# Designing a minibinder for a BolA family protein

## The target and its site

Our target is a BolA family transcriptional regulator from Gammaproteobacteria.

Target sequence: MDPQQIEAILNDNLPLSFVKADGDGSHFQVIAVGDCFDGVSRIKKQKMIYGPLQEHISSGALHALTIKTFTEAQWQKDKKLMFPDLG

The site is largely helical, running from the target's Ser41 to Ser58, with His63 and a neighboring strand at its edge. It mixes positive charges (Arg42, Lys44, Lys47) with greasy side chains (Ile43, Tyr50, Ile57). Facing it is a 92-residue minibinder, which uses helices 2, 3 and 4 and the loop before helix 4.

Starting binder: MTREEILDKAVDEAVKILKKYKKEHKEEGEDYEEYLENAMYEMAKQGQADPAFDFLVELFEKMDKGELTGKQTLELFEIYDEAAERAIKKLQ

Modelled complex:
């Protein structure tokens, strides 16, 4: 499984303004930005990302996933400090 | 601890938490997920939770650090969700 497949699945299932996946074929890091996360609990935000990917996780195509979620406002504040490579 | 032992203890703790929050929050506080999650972390920080709840908090922290596999994370969600569902049913 590759990062672009992860990005496509998440964009198709969640109303995200931005998604970026990166990884080595089995371990992936995902950044997901959208106001769908506003007022949502920490565990529920993780479930929102894991849900669309569940079959790929169960099959073993996706072994491990690390997720960071942001509202749009949080993203504008934090992106320069935490992810300078994203611009 | 086995999965069922973790689950049984987590249900008992969730019942206690949700009873307390229902008494203190009379609004549309049927959003058990937010209340249970916040209480779980607060009790673990204060050292006042059953060891099964401390263990669940540890697993969620490992999830955040990328130290769980995806399969382990899905199982963690299942245990947590089942405990919450059973606790809510006991309060109805």
């Amino acid at each position: 499984m590759d990062p672009q497949q992860i990005e496509a699945i998440l964009n198709d299932n969640l109303p995200l303004s931005f998604v970026k996946a990166d990884g080595d074929g089995s371990h992936f890091q995902v950044i997901a930005v959208g106001d769908c996360f506003d007022g949502v609990s920490r565990i529920k935000k993780q479930k929102m990302i894991y849900g669309p990917l569940q079959e790929h996780i169960s099959s073993g195509a996706l072994h491990a996933l690390t997720i960071k979620t942001f509202t749009e406002a949080q993203w504008q504040k934090d992106k320069k400090l935490m992810f300078p490579d994203l611009g | 601890m086995t999965r069922e032992e973790i689950l049984d203890k987590a249900v008992d703790e969730a019942v206690k938490i949700l009873k307390k929050y229902k008494k203190e929050h009379k609004e549309e506080g049927e959003d058990y997920e937010e209340y249970l999650e916040n209480a779980m972390y607060e009790m673990a920080k204060q050292g006042q939770a059953d060891p099964a709840f401390d263990f669940l908090v540890e697993l969620f922290e490992k999830m955040d650090k990328g130290e769980l596999t995806g399969k382990q994370t899905l199982e963690l969600f299942e245990i947590y969700d089942e405990a919450a569902e059973r606790a809510i049913k006991k309060l109805q």

Nothing here is measured in a lab: the structures are computed, and each outcome is a prediction of interface quality. Each variant makes two changes to the best binder so far, which we will call the template, so we should be careful about crediting either change alone.

## Helix 4 and its neighbors

We begin with Leu68 to Val and Lys71 to Thr. What this variant does to predicted binding is reduce it sharply. In the template, the binder's loop residue Leu68 only grazes target Ala64, while Lys71, on helix 4, lies against target Ile57 and Ser58. The variant cannot be placed reliably, so we have no new contacts to read. Perhaps threonine is too short to replace lysine's long stem. We keep the starting design.

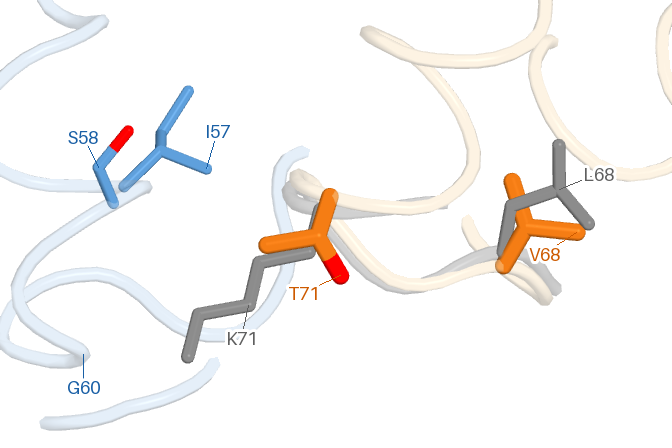
Lys71 to Thr and Leu68 to Val near target Ile57, Ser58 and Gly60, with old side chains gray, new ones orange and target residues blue. Only one of the repeated predictions is pictured each time, with dashes for its possible hydrogen bonds; the text follows the consensus of the predictions, so the two can differ.

Introducing Asp64 to Glu and Tyr80 to Trp raises the predicted affinity. On helix 3, Glu64 keeps the aspartate's salt bridge to target Arg42, and on helix 4, Trp80 rests on target Ile43 as the tyrosine did. Elsewhere, binder Glu33 gains a salt bridge to target Lys47. A longer acid and a broader ring may simply suit the same partners better. This becomes the template.

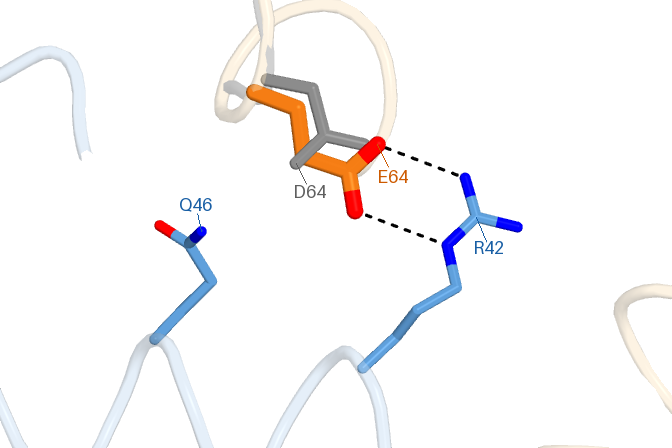
Asp64 to Glu beside target Arg42 and Gln46.

With Tyr41 to Arg and Leu74 to Glu, the modelled bond with the target is much weaker than in the template. Tyr41, on helix 2, leans on target Arg42 and Ile43; arginine instead puts a positive charge beside Arg42. On helix 4, Leu74 touches target Gln54 and Ile57, but glutamate keeps only Ile57. Charge repulsion and an acid against a greasy surface are both plausible costs, and we keep neither change.

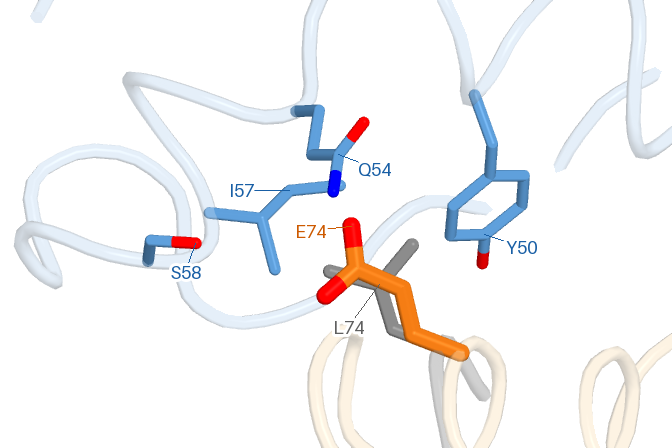
Leu74 to Glu with target Tyr50, Gln54, Ile57 and Ser58.

Now take Glu34 to Ala and Glu64 to Ile. Their predicted effect is to reduce binding. Glu34, on helix 2, only skims target Gly39 and Ser41, and alanine still skims Ser41. Ile64, however, gives up the salt bridge to target Arg42 and merely brushes target Thr66, while binder Tyr41 slips off target Ile43. The lost charge pair seems the likelier cause. The template stays.

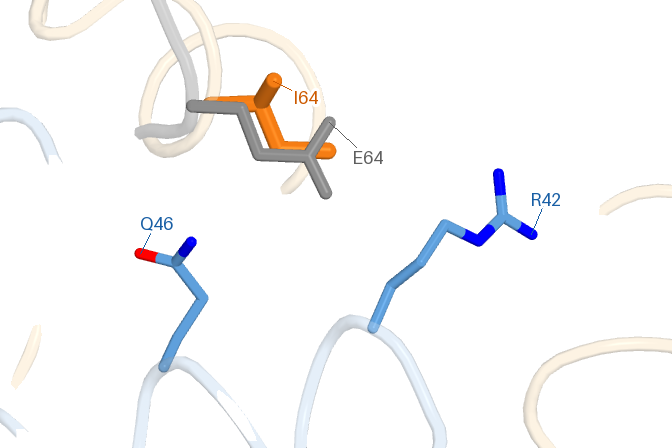
Glu64 to Ile near target Arg42 and Gln46.

Introducing Lys71 to Trp and Phe77 to Val greatly lowers the expected affinity. In the template, Phe77 sits in the middle of the site, nestled among target Ile43, Gln46, Lys47 and Tyr50. No trustworthy arrangement emerges for the variant. Valine probably cannot fill the ring's space, though tryptophan may also fit poorly where Lys71 meets target Ile57 and Ser58. We set both aside.

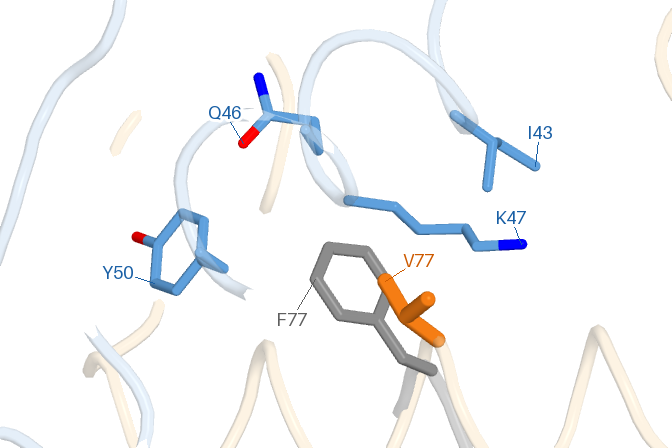
Phe77 to Val among target Ile43, Gln46, Lys47 and Tyr50.

## Helices 2 and 3 and the target's basic patch

In the variant with Glu34 to Asp and Asp54 to Ala, the predicted bond is stronger than in the template. Where Glu34 only skimmed the surface, Asp34 forms a salt bridge with target Lys44. Position 54, on helix 3, has no lasting target contact either way. The shorter acid seems to place its charge better, so reach alone is no virtue. We carry both changes forward.

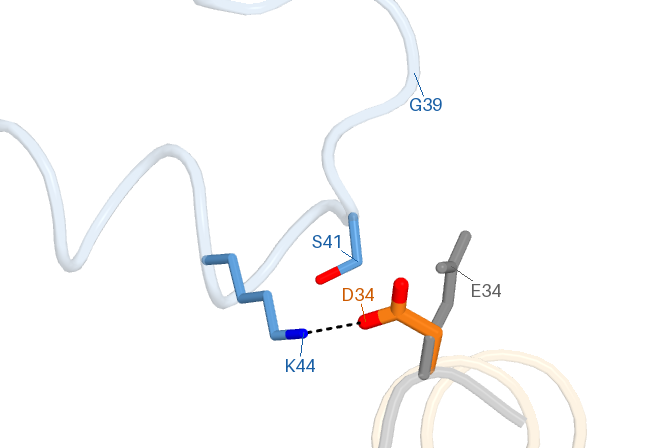
Glu34 to Asp with target Gly39, Ser41 and Lys44.

What Glu37 to Lys with Lys71 to Leu does to computed binding is cut it severely. Glu37, on helix 2, hydrogen bonds to target Ser41 and to the backbone of Arg42 and Ile43. That is just where a target helix begins, and exposed backbone NH groups in such places welcome a carboxylate. Lysine loses these bonds, still touches Ile43, and brings its charge near target Lys47.

Meanwhile, Leu71 holds target Ile57 but loses Ser58. Binder Tyr41 gains a hydrogen bond to target Arg42, but binder Lys45 also comes close to that positive charge. The template stands.

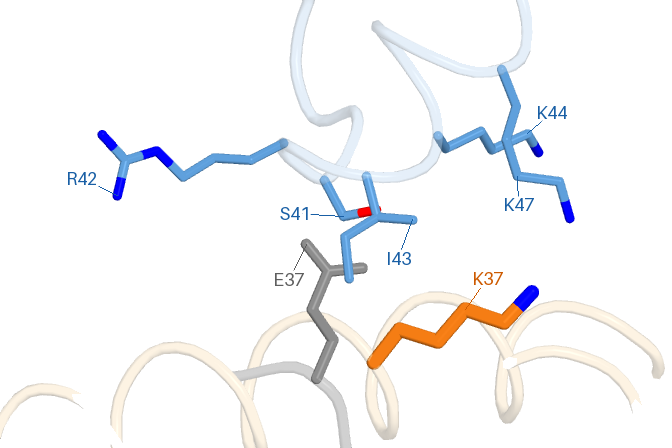
Glu37 to Lys with target Ser41, Arg42, Ile43, Lys44 and Lys47.

Introducing Asp34 to Ser and Met63 to Tyr lowers the predicted affinity a great deal. Serine loses the salt bridge to target Lys44. On helix 3, Met63 lies against target Gln46, and tyrosine adds a hydrogen bond there and reaches target Tyr50. But binder Lys71 leaves target Ile57 and Ser58, even as Leu74 picks up Ser58. The bulky ring may be nudging helix 4, so new local contacts need not mean a better interface. Neither change stays.

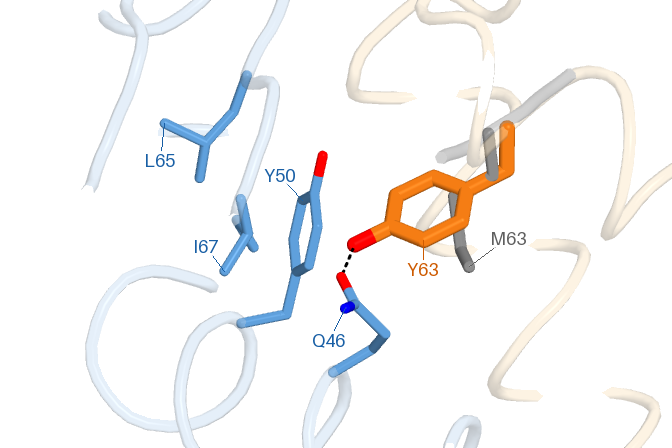
Met63 to Tyr with target Gln46, Tyr50, Leu65 and Ile67.

With Glu37 to Lys and Thr73 to Met, the expected bond is far weaker than the template's. The model finds no dependable placement. Lysine again cannot accept Glu37's hydrogen bonds, which may be explanation enough. We cannot separate that from methionine's effect on helix 4, where Thr73 meets target Tyr50. We keep the template.

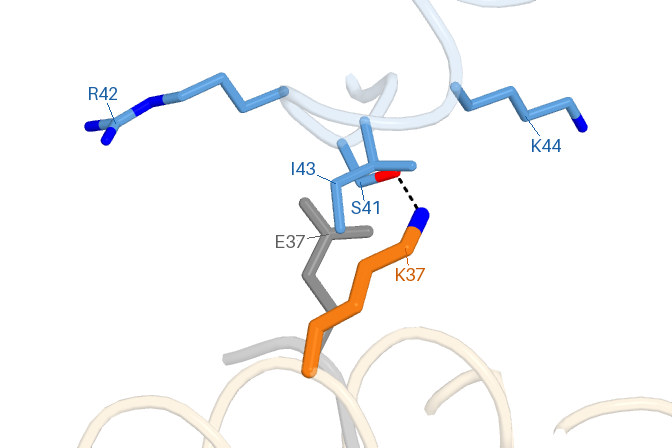
Glu37 to Lys near target Ser41, Arg42, Ile43 and Lys44.

Next come Tyr41 to Asp and Thr73 to Phe, which sharply reduce predicted binding. Here too the complex is too uncertain to read. An acid near target Arg42 sounds attractive, but it removes the ring that lies across Arg42 and Ile43. Phenylalanine might also crowd target Tyr50. Both changes are dropped.

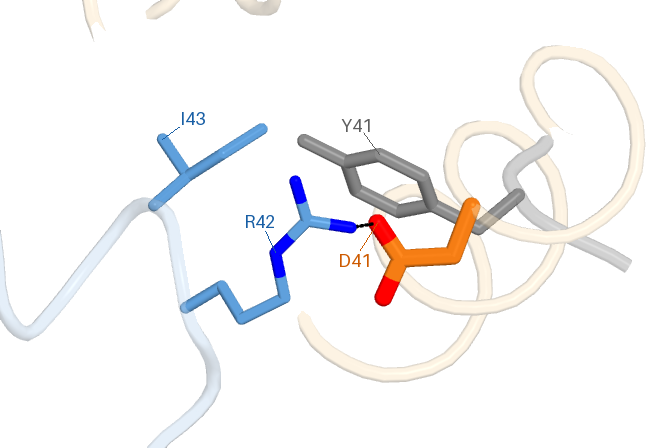
Tyr41 to Asp beside target Arg42 and Ile43.

Introducing Asp31 to Ser and Glu37 to Ala strongly lowers the modelled affinity. The binder's loop residue Asp31 loses its salt bridge to target Lys44, and Ala37 touches target Ile43 without any of glutamate's hydrogen bonds. Binder Asp34 shifts from Lys44 to target Ser41, and Phe77 loses Ile43. No positive charge is added this time, which suggests that the acids themselves matter. The template is unchanged.

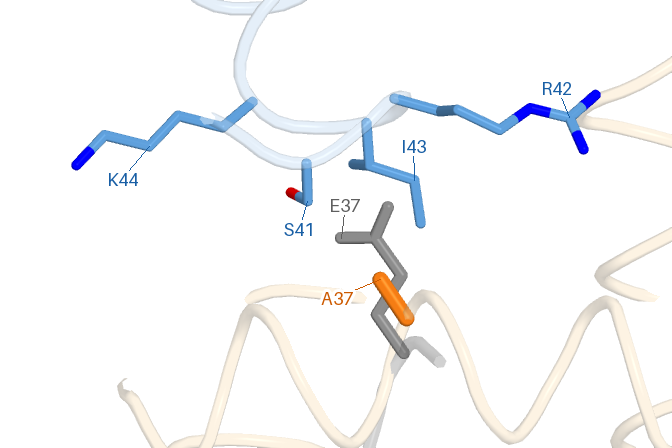
Glu37 to Ala with target Ser41, Arg42, Ile43 and Lys44.

In the variant with Asp34 to Glu and Met63 to Ala, the computed bond is weaker than in the template. Glu34 again misses target Lys44, and Ala63 hardly reaches target Gln46. Binder Glu64 now hydrogen bonds to Gln46, and Lys65 makes a backbone hydrogen bond with target Thr66, but these apparently do not compensate. We keep Asp34 and Met63.

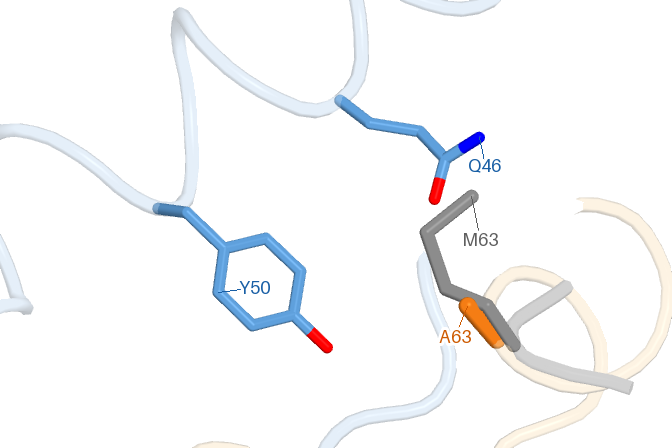
Met63 to Ala near target Gln46 and Tyr50.

## The loop and the helices on either side

What Gly66 to Gln with Thr69 to Val does to predicted binding is reduce it greatly. Both sit in the loop before helix 4. Gly66 only brushes the target's strands, whereas glutamine contacts target Lys68. Thr69 rests against target His63, whereas Val69 makes a backbone hydrogen bond with target Leu65. Binder Leu74 gains target Tyr50, and Tyr41 loses target Ile43. The binder seems to reseat, perhaps because the loop needs glycine's flexibility or threonine's hydroxyl. We retain the old loop.

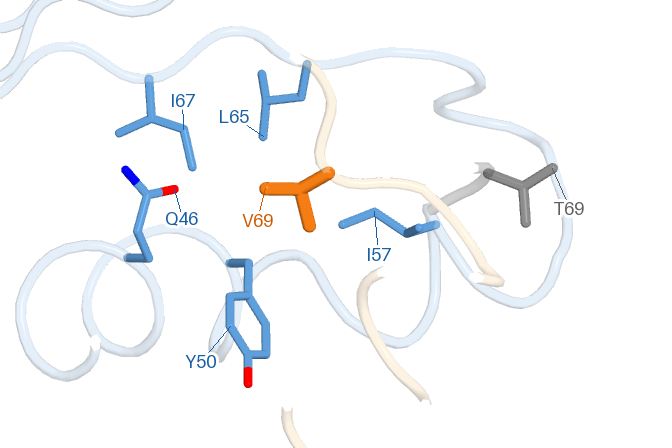
Thr69 to Val, with the old binder laid onto the new pose, near target Gln46, Tyr50, Ile57, Leu65 and Ile67.

Introducing Thr73 to Ile and Trp80 to Met lowers the expected affinity substantially. Position 73 still meets target Tyr50, and position 80 still meets target Ile43. The differences lie elsewhere: binder Phe60 gains target Arg42 and Gln46, while Glu37 loses its hydrogen bonds to the target backbone. A smaller side chain at 80, or a larger one at 73, may tilt the binder. The template stays.

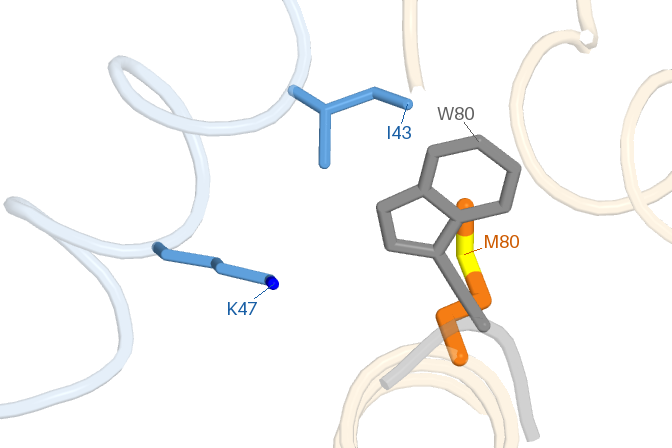
Trp80 to Met beside target Ile43 and Lys47.

With Leu59 to Gln and Thr73 to Val, the predicted bond is stronger than in the template. Position 59, on helix 3, makes no consistent target contact before or after, and Val73 meets target Tyr50 as threonine did. The contacts do not explain the gain. Valine does offer the ring a greasier surface at about threonine's size, but that is only a guess. This becomes the template.

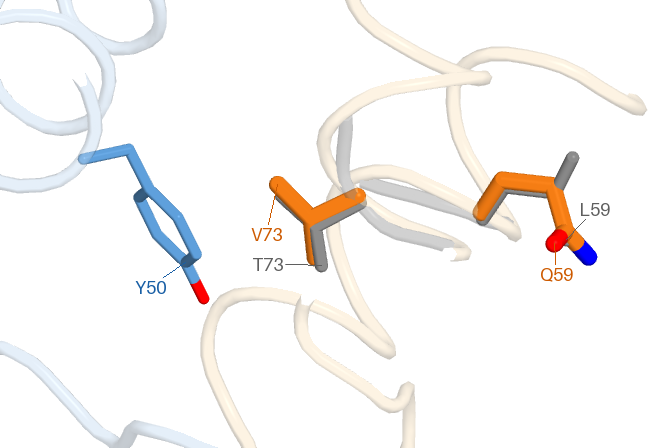
Thr73 to Val and Leu59 to Gln, with target Tyr50.

Now consider Glu64 to Leu and Lys65 to Arg, which cut predicted binding steeply. Leu64 trades the salt bridge with target Arg42 for contact with target Gln46, and Arg65 loses lysine's faint touch on target Thr66. Binder Asp34 gains a hydrogen bond to target Ser41, but Tyr41 and Phe77 both lose target Ile43, and Glu37 fits less closely against Arg42. As with isoleucine, removing the acid at 64 seems to loosen its neighbors. We keep the template.

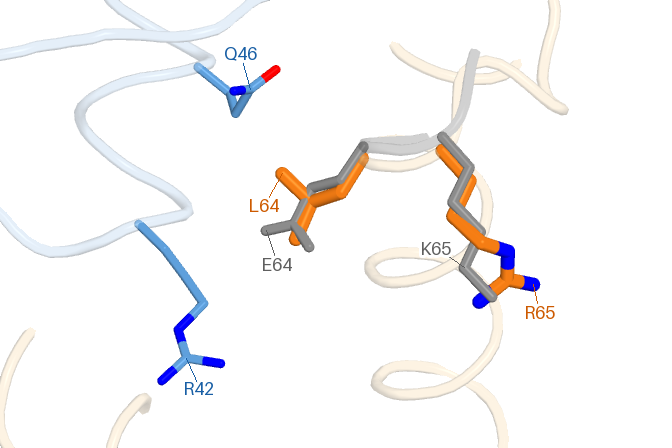
Glu64 to Leu and Lys65 to Arg near target Arg42 and Gln46.

## What this target wants

The best design overall carries Glu34 to Asp, Asp54 to Ala, Leu59 to Gln, Asp64 to Glu, Thr73 to Val and Tyr80 to Trp. Its interface is modelled confidently, and it is predicted to bind far better than the start.

Final binder: MTREEILDKAVDEAVKILKKYKKEHKEEGEDYEDYLENAMYEMAKQGQADPAFAFLVEQFEKMEKGELTGKQVLELFEIWDEAAERAIKKLQ

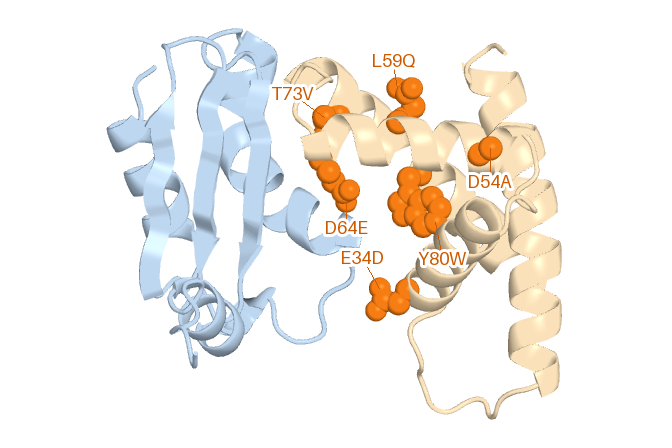
The whole final complex, with the target pale blue, the binder pale orange and side chains that differ from the start as orange spheres.

The predictions favor acids facing the target's positive charges: binder Asp31 and Asp34 for Lys44, Glu33 and Asp81 for Lys47, and Glu64 for Arg42. They also favor Glu37, hydrogen bonded to the start of the target helix.

Beside those charges, they favor aromatic rings at binder positions 41, 60, 77 and 80 around target Ile43, with Phe77 at the center. Met63 suits target Gln46, a compact Val73 suits Tyr50, and Leu74 and the long Lys71 cover Ile57. The loop fares best with Gly66 and Thr69 retained, and with Gly70's backbone bonded to target His63.

Since changes come in pairs, the warnings are inferences too. The predictions argue against positive charge at binder positions 37 and 41, stripping the acids, shrinking the rings, putting charge at 74, and adding bulk at 63 or 73. What they favor is a modest adjustment that keeps the existing contacts in place.